A minibinder against a Lactobacillaceae GTP pyrophosphokinase

The starting design was a 79-residue minibinder directed at GTP pyrophosphokinase from Lactobacillaceae.

Target sequence: MICNYQADVYTVAENLLAQSDITLIRQKDSIKTPKASGYRSLHLVVSVPVFQAKGVKNTPVEIQLRTVGMDTWASLEHKLRYKTDVDADTVAHYAAQLHQYADEMDHMELGMQAIFHALSDQK

Starting design: GLVIDLIAQYDPNDPDNFLEVALAAVDEVFARVVEAVDELIRQKSHDGNLGYREEELKVIERRRREARMRIVVEFQRRN

The binder's first strand lay against target V61, I63 and L65. Its first helix crossed that sheet and ran along the target helix bearing D8, V12 and N15, while its second reached target M1 and I2. All structures and outcomes here were computed, and none was confirmed by experiment. Each trial altered the best binder so far, called the parent sequence.

The first trial combined L6->T, V29->T and Y52->H. L6 had touched target V61, V29 target V48, V61 and I63, and Y52 target M1 and I2. Predicted binding was greatly diminished. No reliable pose emerged, perhaps because threonine brought hydroxyl groups onto a hydrophobic surface.

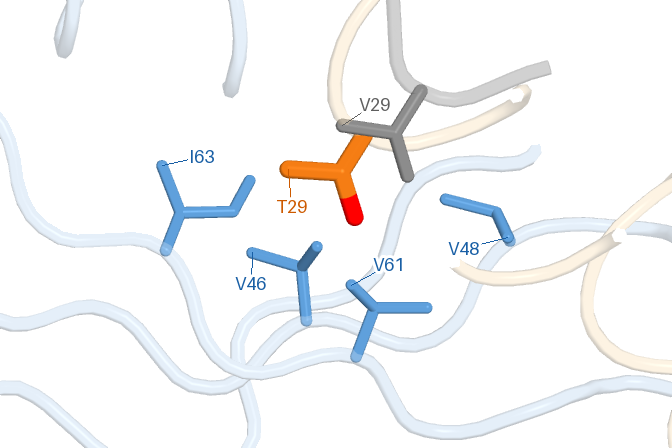
V29->T overlaid on the parent's pose near target V48, V61 and I63, with the old side chain gray, the new orange and target residues blue. The close-ups each come from a single predicted structure, whose polar contacts are dashed; the discussion ignores those that don't recur across predictions.

Next came R32->A, E35->Q and L40->E. R32 had lain against target Q19 and I22, E35 had grazed Q19, and L40 had touched target D8 and T11. The modelled interaction weakened sharply. The binder had no convincing placement; lost arginine packing or a carboxylate beside D8 could have been responsible.

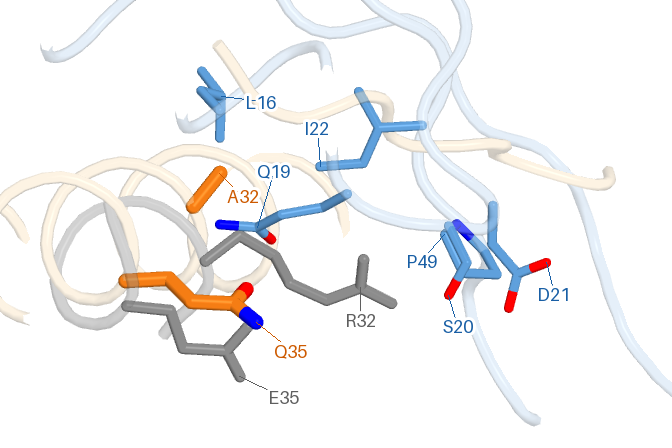
R32->A and E35->Q overlaid on the parent's pose near target Q19 and I22.

The third trial joined R32->D with V33->D, which altered a residue brushing target L16, and V37->L, which altered one resting on target I2 and V12. Predicted affinity was far lower. The pose was again uncertain, possibly because aspartates were costly to bury near L16 and I22.

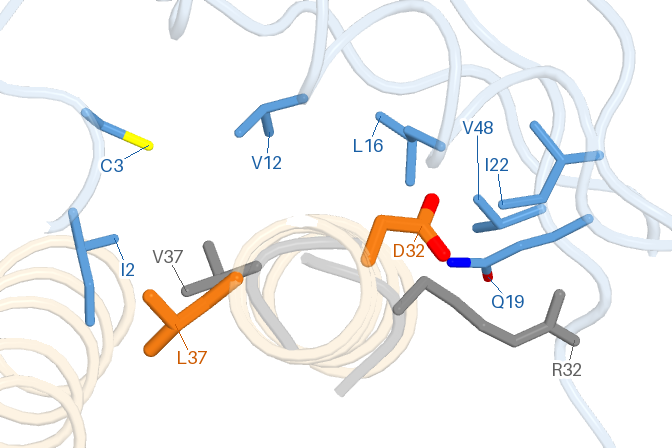
R32->D and V37->L overlaid on the parent's pose near target V12, L16 and I22.

In the fourth trial, R32->S accompanied I4->M, where isoleucine had met target I63 and L65. The pair was computed to be strongly destabilizing for binding. No dependable pose resulted. The recurring loss of R32 was a suspect, though it had never been tested alone.

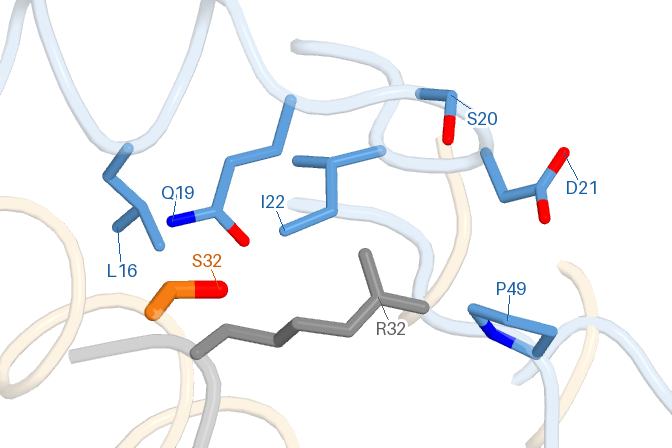
R32->S overlaid on the parent's pose near target Q19, D21 and I22.

The fifth trial examined N17->D and E28->F. N17 had hydrogen-bonded to target Q52, and E28 had skimmed target V48 and P49. Predicted binding was enhanced, and this variant became the parent sequence. D17 formed a salt bridge with target K54, while F28 settled against target D21, V48 and P49. Charge pairing and better cover of a nonpolar patch may both have helped.

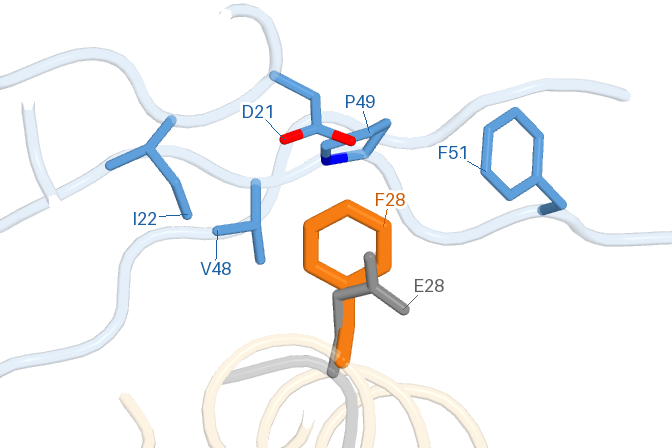
E28->F beside target D21, V48 and P49.

L6->A, R32->F and K44->E followed. In the new parent, L6 touched target V61 and I63, while R32 and K44 formed salt bridges with target D21 and D8, respectively. The modelled interaction became much weaker. A6 hardly reached the sheet, F32 kept packing but could not pair with D21, and E44 faced the like-charged D8. Any of these could have mattered.

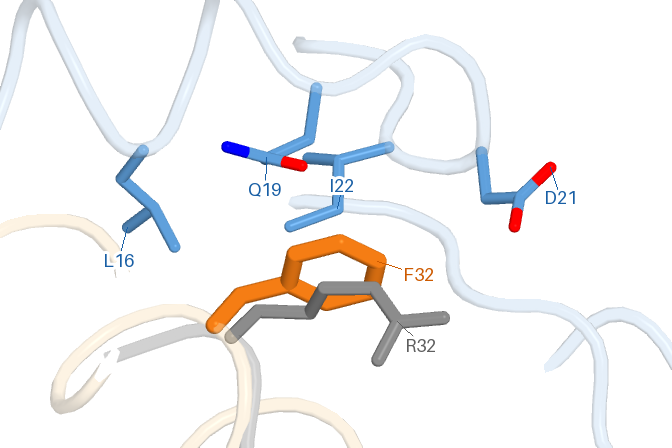
R32->F among target L16, Q19, D21 and I22.

The seventh trial made D5->E, A25->S and E39->D. D5 had bonded backbone to backbone with target Q64 and paired with target R66; A25 had touched target T59, and E39 target N15. Predicted affinity was similar, and the parent stayed. E5 and S25 preserved their contacts, which probably explained the tolerance, although D39 drew back from N15.

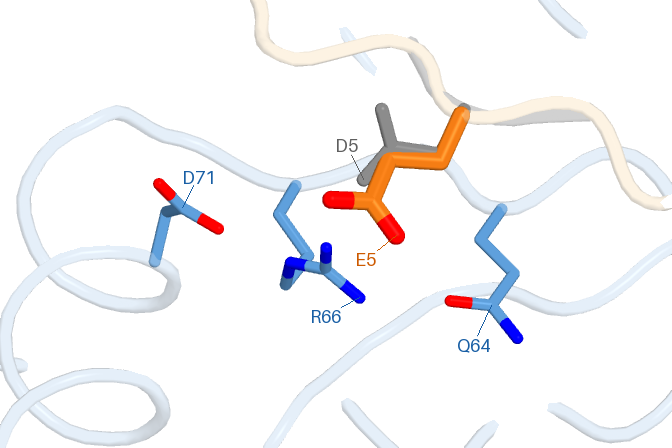
D5->E near target Q64, R66 and D71.

The eighth trial brought F28->M, L40->A and Y52->H, at residues touching target D21, V48 and P49, target D8 and T11, and target M1, respectively. The set was computed to be roughly neutral for binding and was not kept. M28 still covered V48 and P49, apparently standing in for the ring. A40 and H52 made only glancing contacts, suggesting that bulk there was dispensable.

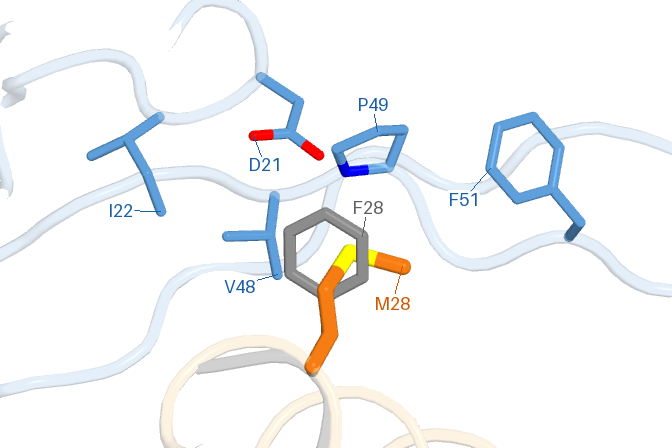
F28->M near target V48, P49 and F51.

The ninth trial examined Q9->V, A25->R and E39->I, whose original residues had touched target P60, T59 and N15, respectively. Predicted binding improved, making this the parent sequence. R25 stretched across target V48, V50, T59 and V61, whereas V9 only grazed V61 and I39 stayed on N15. D17 lost its salt bridge. Arginine's long aliphatic stem, covering sheet that alanine could not reach, was a plausible source of the gain.

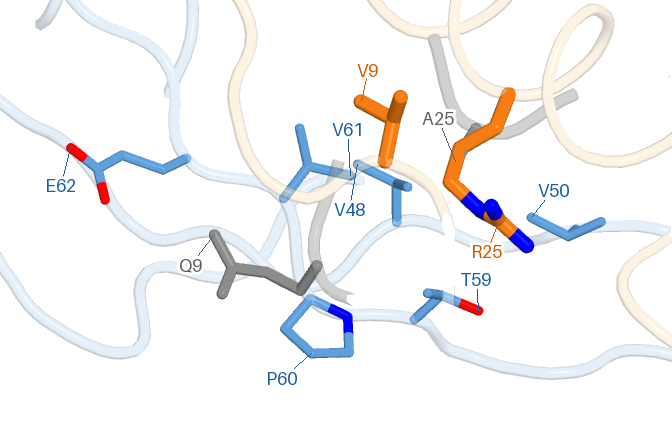
A25->R and Q9->V near target V48, V50, T59, P60 and V61.

Then R25->A and I39->E reversed the replacements facing the target sheet and N15, while D47->E altered a loop residue without stable target contact. The modelled interaction weakened. A25 reached only T59 and E39 still touched N15, so lost sheet coverage seemed the likelier cause.

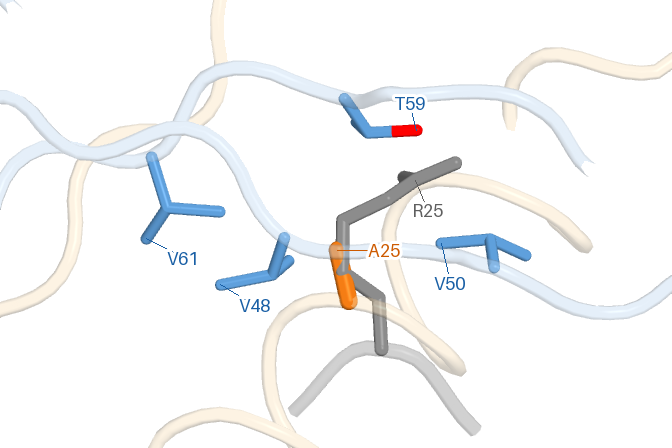
R25->A over target V48, V50, T59 and V61.

The eleventh trial repeated R25->A on the sheet and D47->E in the loop, leaving I39 in place. Predicted affinity was again lower than the parent's. A25 retained only T59. Because E47 also stayed clear of the target, this pointed more directly to the arginine.

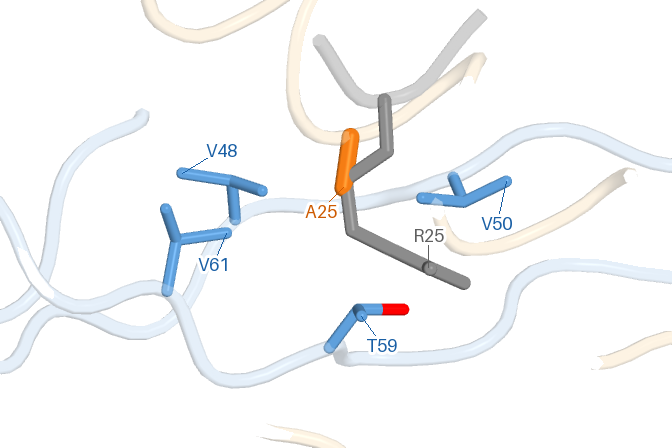
R25->A beside target V48, V50, T59 and V61.

In the twelfth trial, I39->E, facing target N15, accompanied A22->L, at a position without lasting target contact. The pair was computed to be heavily destabilizing for binding. E39 still met N15, and L22 gained no partner, although the binder's N-terminus lost its hold on target C3. Local contacts did not explain so large a loss; leucine may have crowded the binder's own fold.

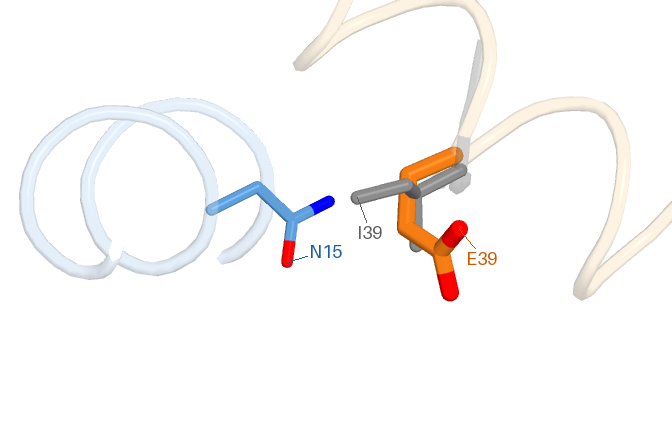
I39->E beside target N15.

The thirteenth trial examined I4->A, D5->E and R32->N. I4 had rested on target L65, D5 had engaged target Q64 and R66, and R32 target Q19, D21 and I22. Predicted binding fell steeply. A4 scarcely reached L65, and N32 kept Q19 and I22 but lost the D21 salt bridge. These were likelier causes than E5, which kept its contacts and had been tolerated earlier.

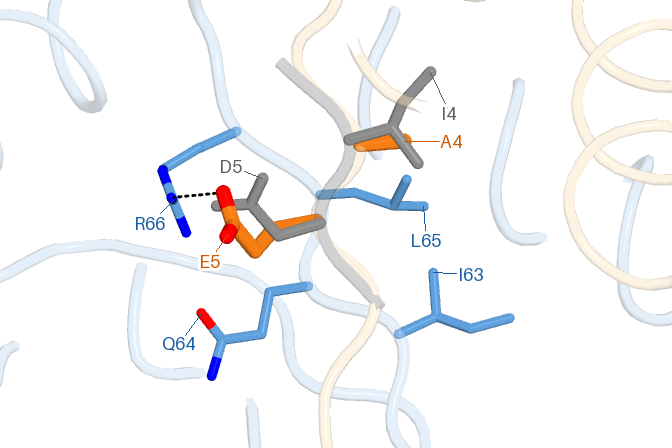
D5->E and I4->A along target I63, Q64, L65 and R66.

Next, I39->E, opposite target N15, was paired with K44->E. K44 had bridged to target D8, hydrogen-bonded to the backbone of target I2, and touched I2 and F116. The modelled interaction was far weaker. E39 remained on N15, but E44 gave up the lysine's contacts and sat near D8, making charge reversal the more probable cause.

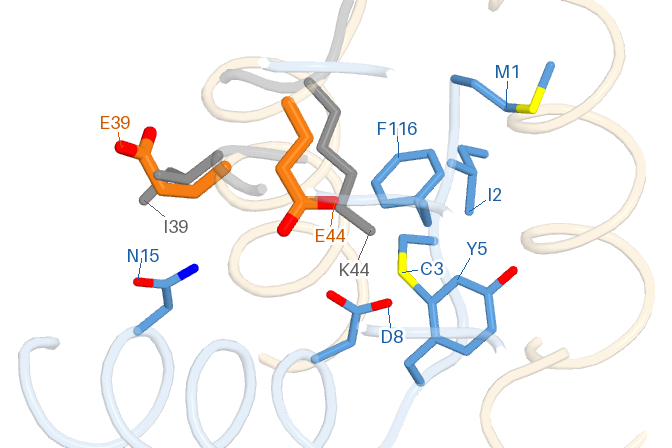
K44->E and I39->E near target I2, D8, N15 and F116.

The fifteenth trial made L6->F, where leucine had touched target I63, and R25->Q, where arginine had spanned the sheet. Predicted affinity was lower. F6 shifted onto target V61. Q25 touched V61 and hydrogen-bonded to target T59 and the P60 backbone, but left V48 and V50. Polar bonds apparently did not make up for that coverage, though F6 may have shared the blame.

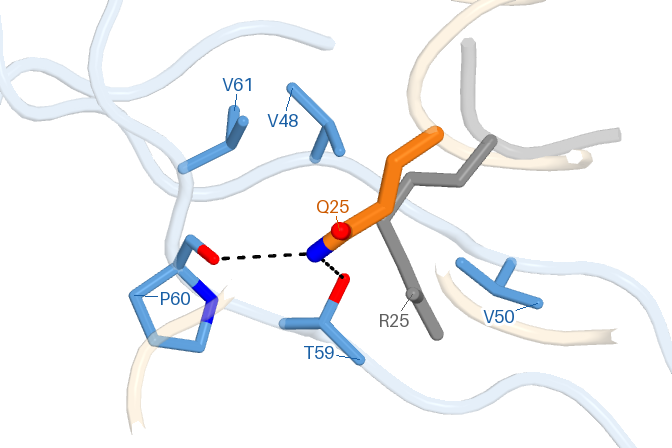
R25->Q near target V48, V50, T59, P60 and V61.

F28->K and V37->D then altered residues lying on target D21, V48 and P49 and on target V12, respectively. They were computed to be strongly destabilizing for binding. K28 gained a salt bridge with D21 and a hydrogen bond to the P49 backbone, while D37 made little contact with V12. Placing charges at these largely nonpolar sites probably cost more than the new bonds returned.

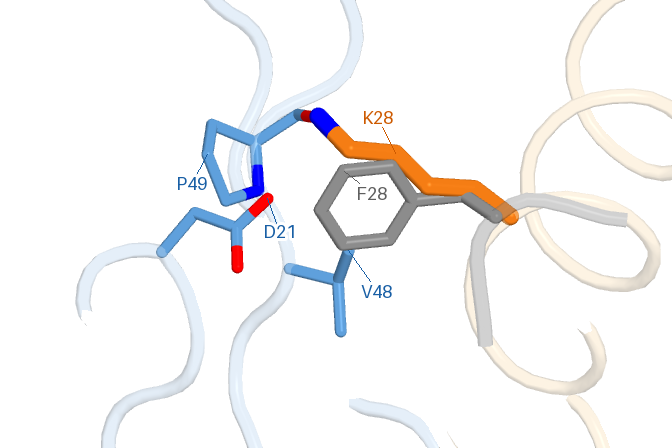
F28->K beside target D21, V48 and P49.

The seventeenth trial examined R25->A, on the sheet, with E56->R. E56 had touched target M1 and C3 and hydrogen-bonded to the backbone of target I2 and C3. Predicted binding was diminished. A25 again reached only T59, and R56 found no stable partner. Variants with A25 and an intact E56 had fallen comparably, so the share due to R56 was unclear.

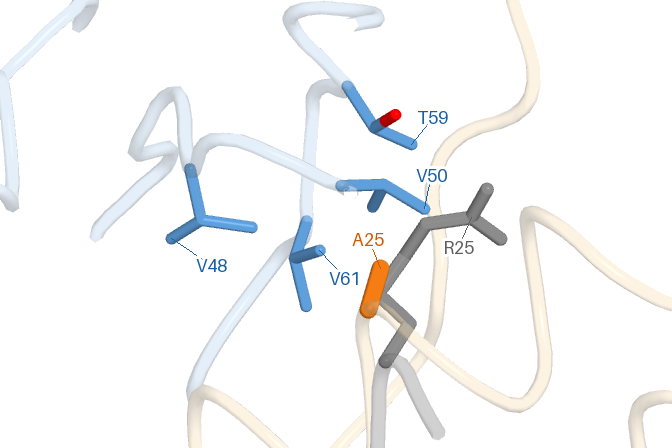
R25->A against target V48, V50, T59 and V61.

The best design came from the ninth trial and carried Q9->V, N17->D, A25->R, E28->F and E39->I. Its modelled interface was confident, and its predicted binding far exceeded that of the start.

Final design: GLVIDLIAVYDPNDPDDFLEVALARVDFVFARVVEAVDILIRQKSHDGNLGYREEELKVIERRRREARMRIVVEFQRRN

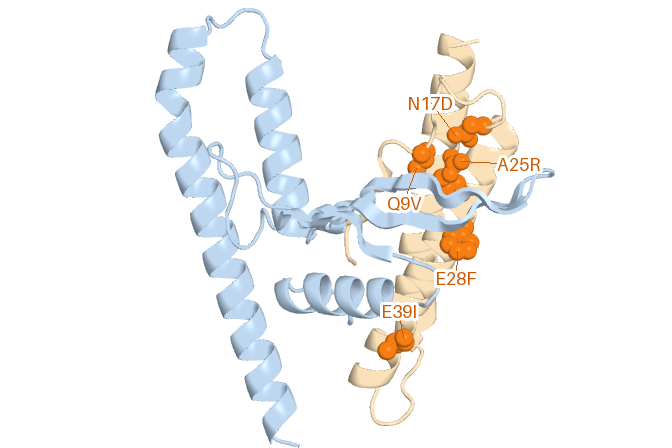
The final complex, with the target pale blue, the binder pale orange and side chains that differ from the start as orange spheres.

The predictions favored a binder strand paired with target E62, Q64 and R66, with aliphatic side chains at binder positions 4 and 6. Across the target sheet they favored arginine at 25, phenylalanine or methionine at 28, and valine at 29. Along the target helix and adjoining loop, they favored valine at 37 against V12, arginine at 32 near D21, and lysine at 44 opposite D8. Binder positions 5, 40 and 52 accepted some variation.

The changes to avoid were shortening R25, replacing R32, putting acids opposite target D8 or charges on nonpolar patches, and possibly enlarging A22. Since replacements always came in groups, these predicted preferences remained inferences, best supported at binder position 25.